The target is the ASC-1 homology (ASCH) domain-containing protein from Bittarella massiliensis.

Target sequence: MRRQLDINPKAFGNILNGSKEFELRLYDRETWDLQLGDEIVFTDFADRSRRLVVRVEGLLRYPTFRALFSDLDYGRCGPADSLEKKMAGIYQYYTPAQEDAAGVVAIKMRLLERL

Starting minibinder sequence: MDLDSLVENILEVSKINGESPVEEIREKVQARIEEMMEREKEVGYLLKNPEELRKKIKEIYEKEKKKYEKGELSQEEFAREFIKGVIIYIYSSQ

In silico complex, binder last:
Amino acid sequence: MRRQLDINPKAFGNILNGSKEFELRLYDRETWDLQLGDEIVFTDFADRSRRLVVRVEGLLRYPTFRALFSDLDYGRCGPADSLEKKMAGIYQYYTPAQEDAAGVVAIKMRLLERL
Amino acid sequence: MDLDSLVENILEVSKINGESPVEEIREKVQARIEEMMEREKEVGYLLKNPEELRKKIKEIYEKEKKKYEKGELSQEEFAREFIKGVIIYIYSSQ
Repeated sequence: MRRQLDINPKAFGNILNGSKEFELRLYDRETWDLQLGDEIVFTDFADRSRRLVVRVEGLLRYPTFRALFSDLDYGRCGPADSLEKKMAGIYQYYTPAQEDAAGVVAIKMRLLERL
Repeated sequence: MDLDSLVENILEVSKINGESPVEEIREKVQARIEEMMEREKEVGYLLKNPEELRKKIKEIYEKEKKKYEKGELSQEEFAREFIKGVIIYIYSSQ
């Protein structure tokens, strides 16, 4: 029920301030077994004293991030000046080859508490 | 997005593999980090002083290289620990 994951500092802050409703990941062995109602403890990977808990309220699978953003407003995944800048940020973490091999998942989150 | 994914992306984009010499790894990682910082204008990941960034990268490199030379790290482990250290430094200094 409760999973431990890390996350970048900007995304951490955006979950806290409510601007990030969805966390985006590859659909791989780290995410395959997430279920609705699971809790995730996110740790800021640059300051491990910063932790928060979310509840998984949605698991939306897509073949690519481009397909995902044709369905979801990219602004709900954290602020960005444009779709192009949102995509560029994602591709600092993943390659198109990884995306094509695994597919992607949008994890809809509700903030439960700051730890 | 998590730390391990960022590390793997840097390795892939920089074409760092099991045959890469450690000095080449330092150069490639530094170049990639500087490129990433330049492109992230709005985020403020950039240190105000590029000289301090380069100095810190060198410090982290030397620390992990000593472990590699002592046999405490494989070349692959060196690359990953070096990149992790740099990423944590960059995000922590903001």

All structures and binding effects described here are computed predictions, not measurements.

## Candidate 1

The L6→S + N9→Y + M36→Q variant is predicted to bind far worse than the starting design. Originally, binder L6 and N9, both in helix 1, rest against target Q92 and Y93, and N9 hydrogen-bonds to the backbone of target Y91 and Y94. Binder M36 only grazes target Q92. The variant cannot be placed reliably, so no single substitution can be blamed.

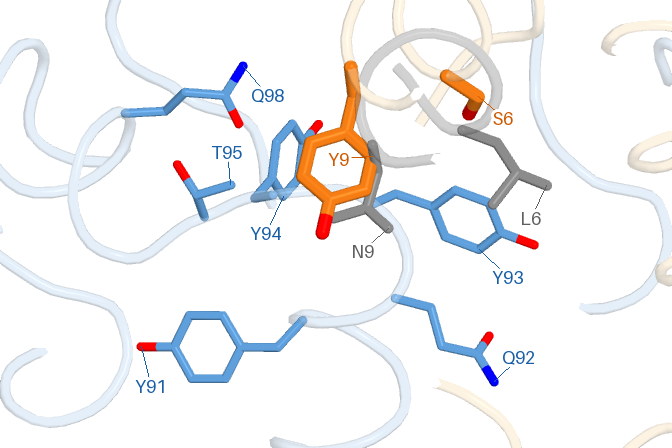
N9→Y and L6→S near target Y91 to T95, with old side chains in gray, new ones in orange and target residues in blue. In every panel, a dashed line is a polar contact in that particular model; the text counts only contacts that most of the models share.

## Candidate 2

Predicted affinity for L3→Q + N9→R + E40→Q is severely compromised. In the starting design, binder L3 lies against target F45 and forms a backbone hydrogen bond to target D6, while binder E40 is peripheral. No dependable binding mode emerges. Glutamine may suit the aromatic ring poorly, and arginine is much longer than the asparagine it replaces, but these effects are not separated.

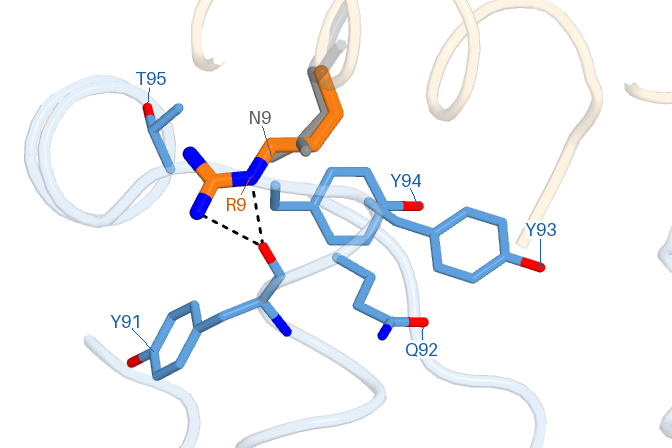
N9→R beside target Y91 to T95.

## Candidate 3

When D2→N + I87→H is modeled, the complex is strongly destabilized. Binder N2 keeps the contact with target D6, removes the pairing of like charges there and hydrogen-bonds to target E30. Binder M36 also settles against target Q92. These apparently favorable changes come with a loss in helix 4, where H87 fails to keep the isoleucine's contact with target F45.

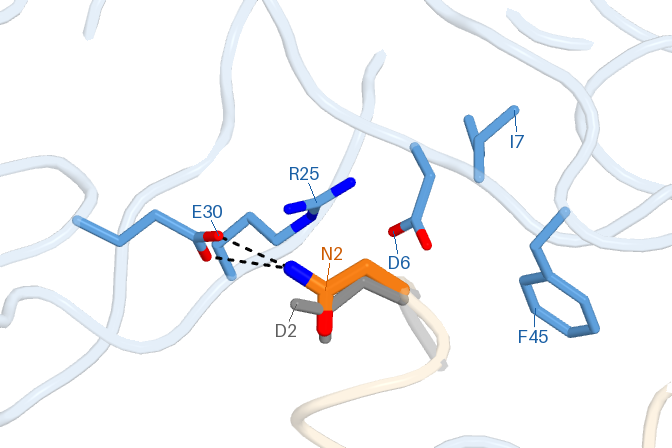
D2→N among target D6, I7, R25, E30 and F45.

## Candidate 4

The I87→H variant is expected to bind worse than the starting design. Contact between this position and target F45 again disappears, and binder M36 again meets target Q92. A nonpolar, branched side chain probably covers the phenyl ring better than the more polar histidine. The penalty is smaller than in candidate 3, suggesting that D2→N adds harm there which its contacts do not explain.

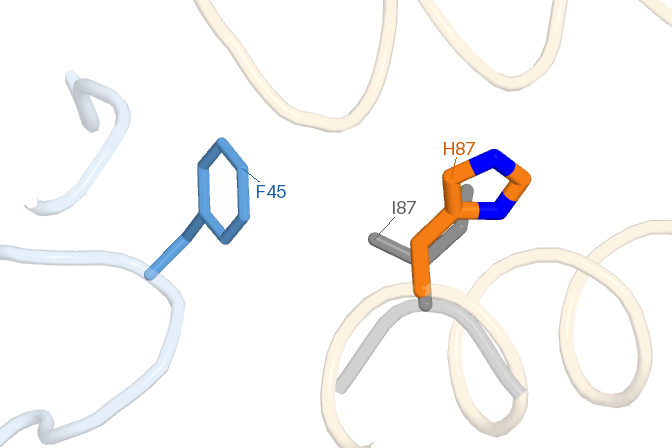
I87→H beside target F45.

## Candidate 5

Computed affinity for L3→Q + L6→R + Y91→F falls sharply. In the starting design, binder Y91 sits against target P9 and F45 and hydrogen-bonds to target Y93. Phenylalanine lacks the hydroxyl for that bond, and both leucines give way to polar side chains next to aromatic target residues. Any of these changes could matter, but the variant's placement is too uncertain to tell.

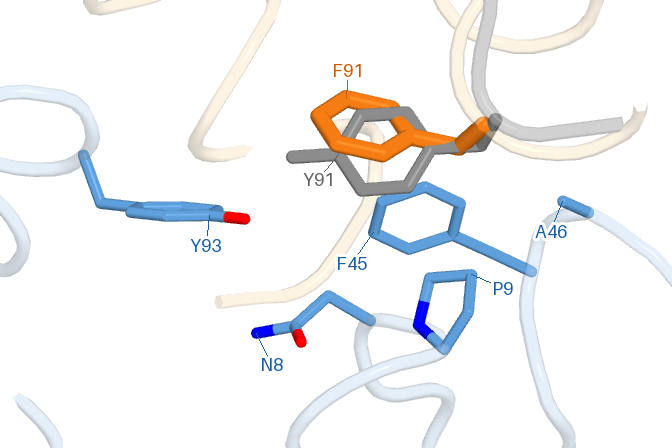
Y91→F near target P9, F45 and Y93, with the variant laid onto the earlier design's pose.

## Candidate 6

Modeling M1→L + N9→I + Y91→F gives a much less stable complex. Binder M1 normally nestles among target L24, I90, Y93 and Y94, while its backbone hydrogen-bonds to target E23 and the backbone of target N8. Branched leucine may fit this site poorly, and the other substitutions remove hydrogen-bonding groups. Without a credible pose for the variant, these remain inferences.

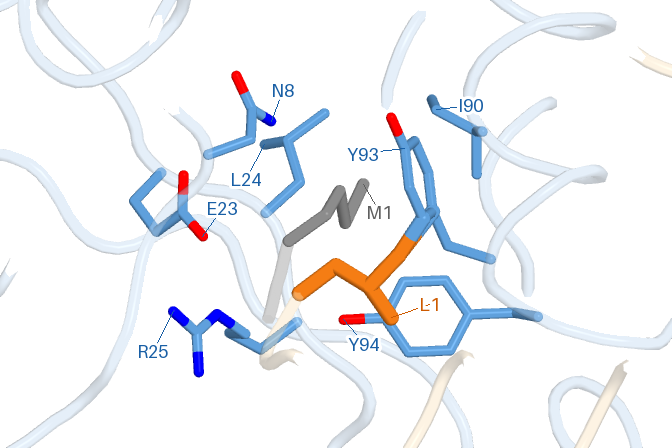
M1→L among target N8, E23, L24, I90, Y93 and Y94.

## Candidate 7

The S92→I variant is predicted to bind worse, and the starting design remains the current lead. Binder S92, in the C-terminal loop, hydrogen-bonds to the backbone of target A46. Isoleucine has no hydroxyl and merely brushes that residue, which plausibly accounts for the decline. Elsewhere, binder E12 loses contact with target T95, while binder M36 gains contact with target Q92.

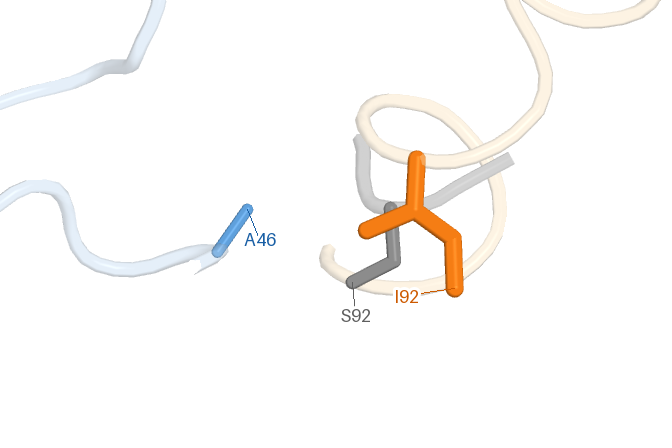
S92→I beside target A46.

## Candidate 8

Predicted affinity for R39→F + Y45→E is improved, and this variant becomes the current lead. Binder R39, in helix 2, has no persistent target contact, whereas F39 lies against A88, G89 and Q92 on a target helix. Small alanine and glycine residues probably leave room for a flat ring. Binder E45 engages target K10, which tyrosine only skims, and offers a complementary charge. This comparison does not divide the credit between them.

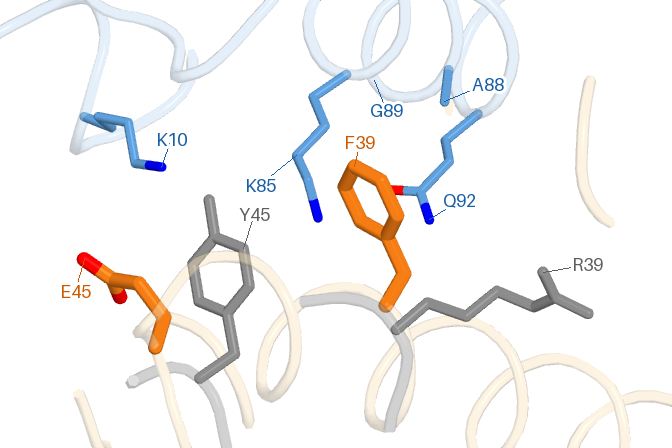
R39→F and Y45→E with target K10, K85, A88, G89 and Q92.

## Candidate 9

When L3→T is modeled on the new lead, the complex is greatly destabilized. Binder T3 still touches target F45 and hydrogen-bonds to target D6, so its contacts alone do not explain the loss. Threonine may cover the ring less well than leucine. Neighboring binder D2 also gains a salt bridge with target R25 and approaches the like-charged target E30, suggesting a shifted N terminus.

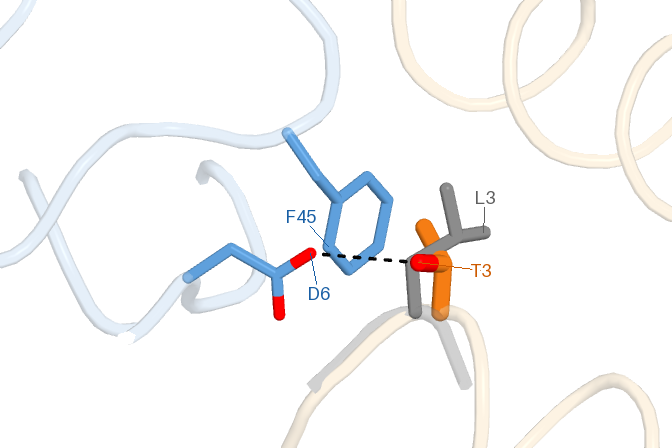
L3→T beside target D6 and F45.

## Candidate 10

The N9→L + E12→A + V43→A variant is expected to bind far worse than the current lead. Leucine resembles asparagine in size, but its side chain cannot hydrogen-bond to the target backbone. The alanines shorten binder E12 and V43, which rest on target T95 and K85, respectively. No trustworthy arrangement of the complex is found, leaving the individual costs unknown.

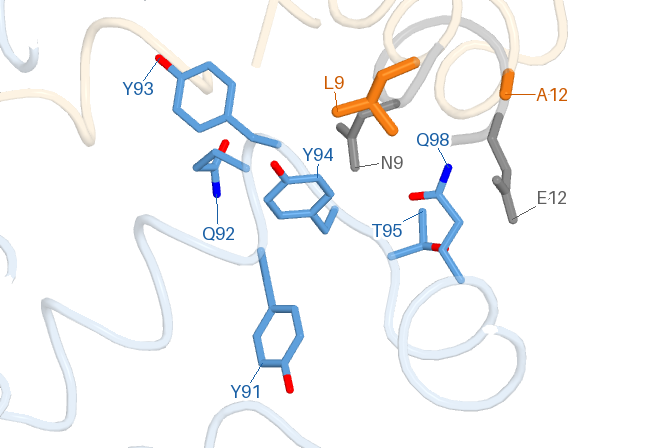
N9→L and E12→A near target Y91 to T95 and Q98.

## Candidate 11

Computed affinity for N9→R + E12→D is compromised. Binder R9 preserves the hydrogen bonds to the backbone of target Y91 and Y94 and extends its packing to target Y94 and T95. The shorter binder D12, however, hardly reaches target T95. Binder Y91 loses its hydrogen bond to target Y93, while binder R32 gains one to target Q92. Arginine can thus reproduce the backbone bonds, although either substitution could cause the decline.

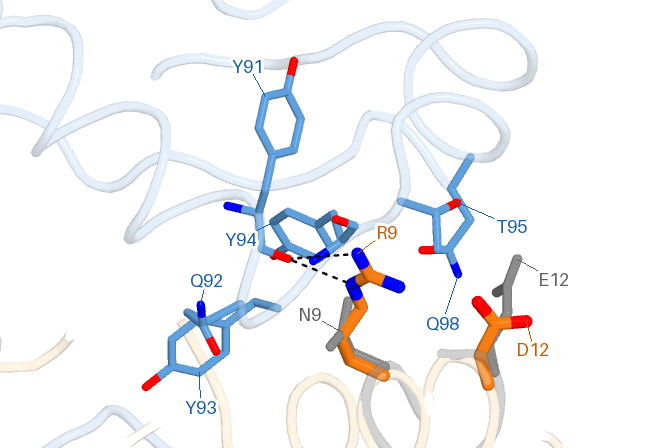
N9→R and E12→D near target Y91 to T95 and Q98.

## Candidate 12

Modeling L3→A + E42→R + Y91→F strongly destabilizes the complex, and the binder's position becomes uncertain. Alanine removes most of the side chain that meets target F45, and phenylalanine removes the hydroxyl directed at target Y93. Binder E42 makes only marginal contact with target K85, but arginine would bring a like charge near it. The contributions cannot be disentangled.

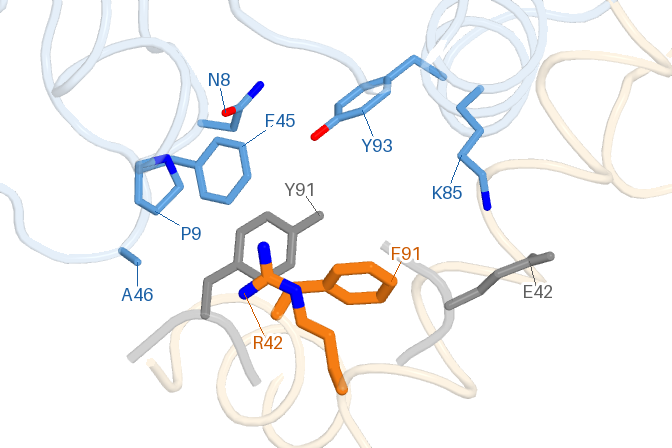
Y91→F and E42→R with target P9, F45, K85 and Y93, the variant being laid onto the earlier design's pose.

## Candidate 13

The L6→W + N9→Y variant is predicted to bind far worse. In the current lead, binder L6 touches target Y93, and binder N9 sits close enough to bond with the adjacent target backbone. Large aromatic side chains on successive turns of helix 1 may overcrowd this close approach, although there is no reliable pose to confirm it.

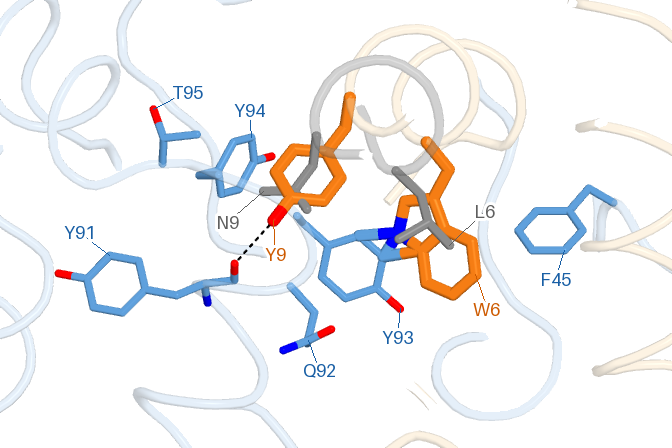
N9→Y and L6→W near target F45 and Y91 to T95.

## Candidate 14

Predicted affinity for M1→Q + S5→G + F39→H is greatly reduced. Binder Q1 keeps the backbone hydrogen bonds and the contacts with target Y93 and Y94, but loses target L24 and I90. Binder S5 rests on both tyrosines, whereas G5 scarcely meets target Y93. Binder H39 retains only a glancing contact with target Q92, and binder L3 loses its backbone bond to target D6. Thinner packing across several sites is the likely cause.

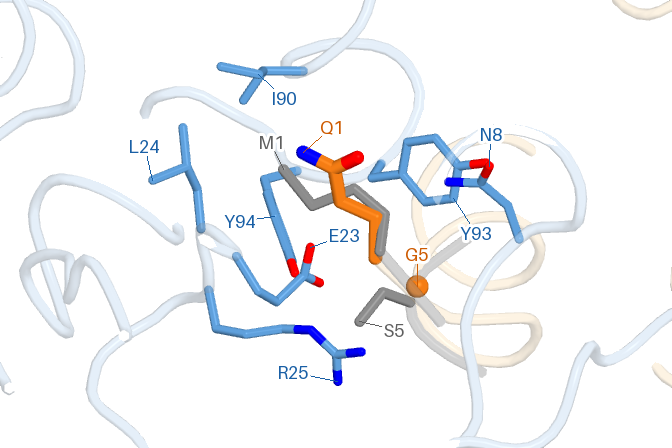
M1→Q and S5→G among target L24, I90, Y93 and Y94.

## Candidate 15

When M1→E + S5→L + E42→L is modeled, the complex is severely destabilized. Binder E1 leaves the methionine site for target L5 and the like-charged target D6, probably because a carboxylate is costly to bury. Binder D2 now engages target D6, I7 and N8, consistent with a shift in register. The leucine at binder position 5 keeps contact with target Y93 and Y94, while that at position 42 makes no lasting contact. The binder's E12 contact and Y91 hydrogen bond also disappear.

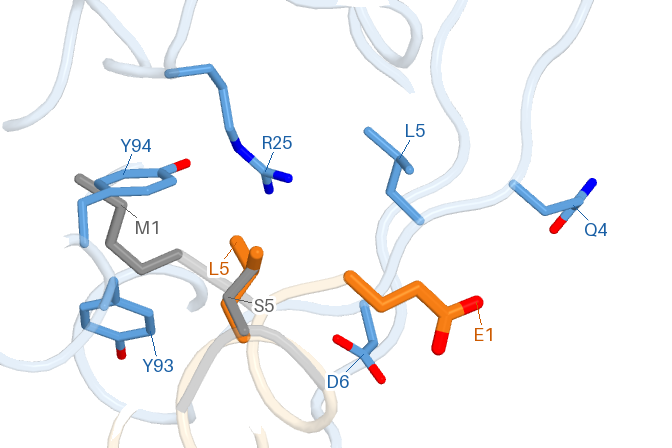
M1→E and S5→L near target L5, D6, Y93 and Y94, with the old binder laid onto the new pose.

## Candidate 16

The L6→E variant is expected to bind far worse than the current lead. Glutamate keeps the leucine's contact with target Y93 and also reaches target F45, but this places a charge against aromatic surfaces, where shedding water is probably expensive. The disturbance appears to spread: binder M1 loses its bond to target E23 and its contact with target L24, and binder S5 parts from target Y93.

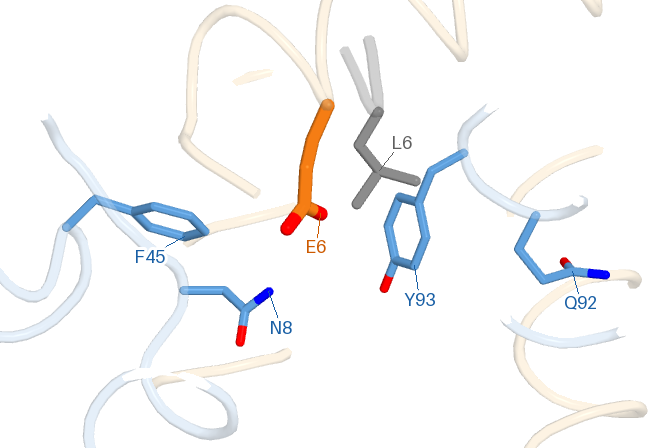
L6→E among target N8, F45, Q92 and Y93.

## Candidate 17

Computed affinity for M1→V + L3→F + E40→V is heavily compromised, with no well-defined binding mode. Valine may be too short to reach target L24 and I90 as methionine does, and phenylalanine may be too bulky beside target F45. Binder E40 only grazes target Q92, making its replacement a less obvious cause, though it cannot be excluded.

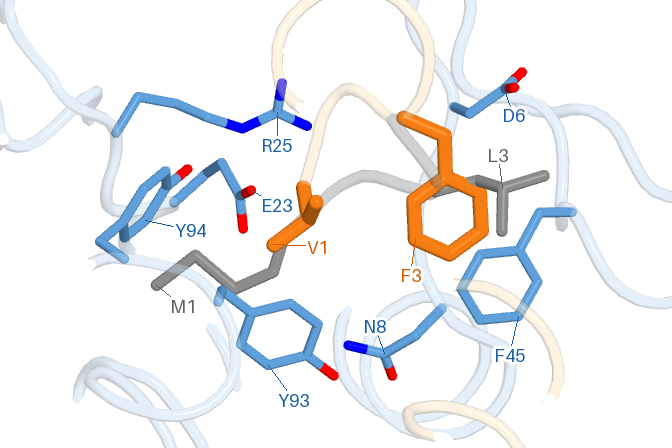
M1→V and L3→F near target D6, N8, E23, F45, Y93 and Y94.

## Candidate 18

Modeling D2→G + M36→I + F39→R stabilizes the complex, and this variant becomes the current lead. Glycine removes the binder's negative charge beside target D6 and makes only light contacts nearby. It may also let the N terminus bend more easily. Binder I36 sits against target Q92, which methionine hardly reaches. Binder R39 touches target Q92 but gives up target A88 and G89, and binder Y91 loses its hydrogen bond to target Y93. A net gain need not mean that every substitution helps.

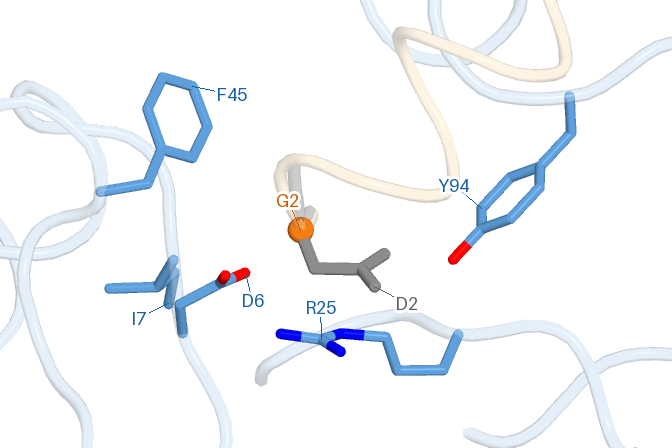
D2→G among target D6, I7, R25, F45 and Y94.

## Candidate 19

The R39→F variant is predicted to bind better than the current lead and replaces it. Phenylalanine keeps the contact with target Q92 and recovers target A88 and G89. This isolated substitution supports the inference that an aromatic ring suits that helical surface better than a flexible, charged chain. It also implies that the gain in candidate 18 comes from D2→G, M36→I or both.

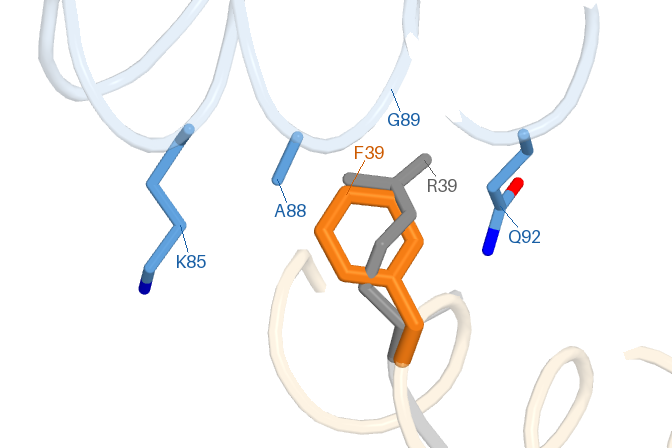
R39→F beside target K85, A88, G89 and Q92.

## Final design and target preferences

Candidate 19 is the best design overall. It carries D2→G + M36→I + R39→F + Y45→E and is predicted, with a confidently modeled interface, to bind far better than the starting design.

Final sequence: MGLDSLVENILEVSKINGESPVEEIREKVQARIEEIMEFEKEVGELLKNPEELRKKIKEIYEKEKKKYEKGELSQEEFAREFIKGVIIYIYSSQ

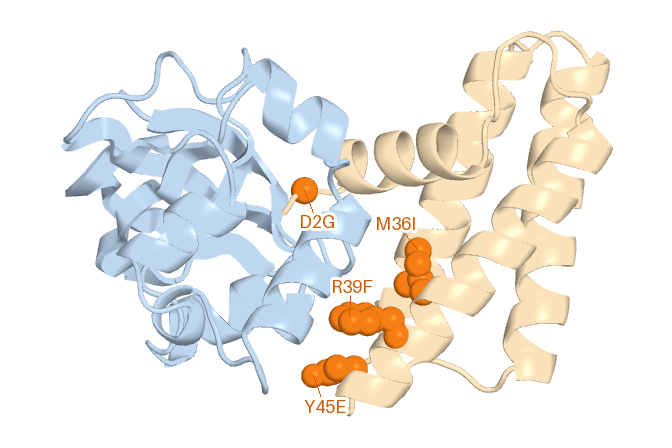
The final complex, with the target in pale blue, the binder in pale orange and side chains that differ from the start as orange spheres.

The predictions favor an interface anchored by the binder's N terminus and first helix. Methionine at position 1 reaches target L24 and I90, leucines at positions 3 and 6 cover target F45 and Y93, and asparagine at position 9 bonds to the target backbone, with binder S5 and E12 alongside. Of these, only positions 3 and 6 are tested singly.

Elsewhere on the binder, the predictions favor phenylalanine at position 39 against target A88, G89 and Q92, nonpolar isoleucine at position 87 against target F45, and serine over isoleucine at position 92. Binder Y91 retains its packing on target P9 and F45, although its hydrogen bond appears dispensable. Binder G2, I36 and E45 accompany gains without being individually established.

The changes to avoid, according to these predictions, are polar or charged replacements at binder positions 3, 6 and 87 and, less certainly, replacing M1 or putting aliphatic or aromatic side chains at position 9.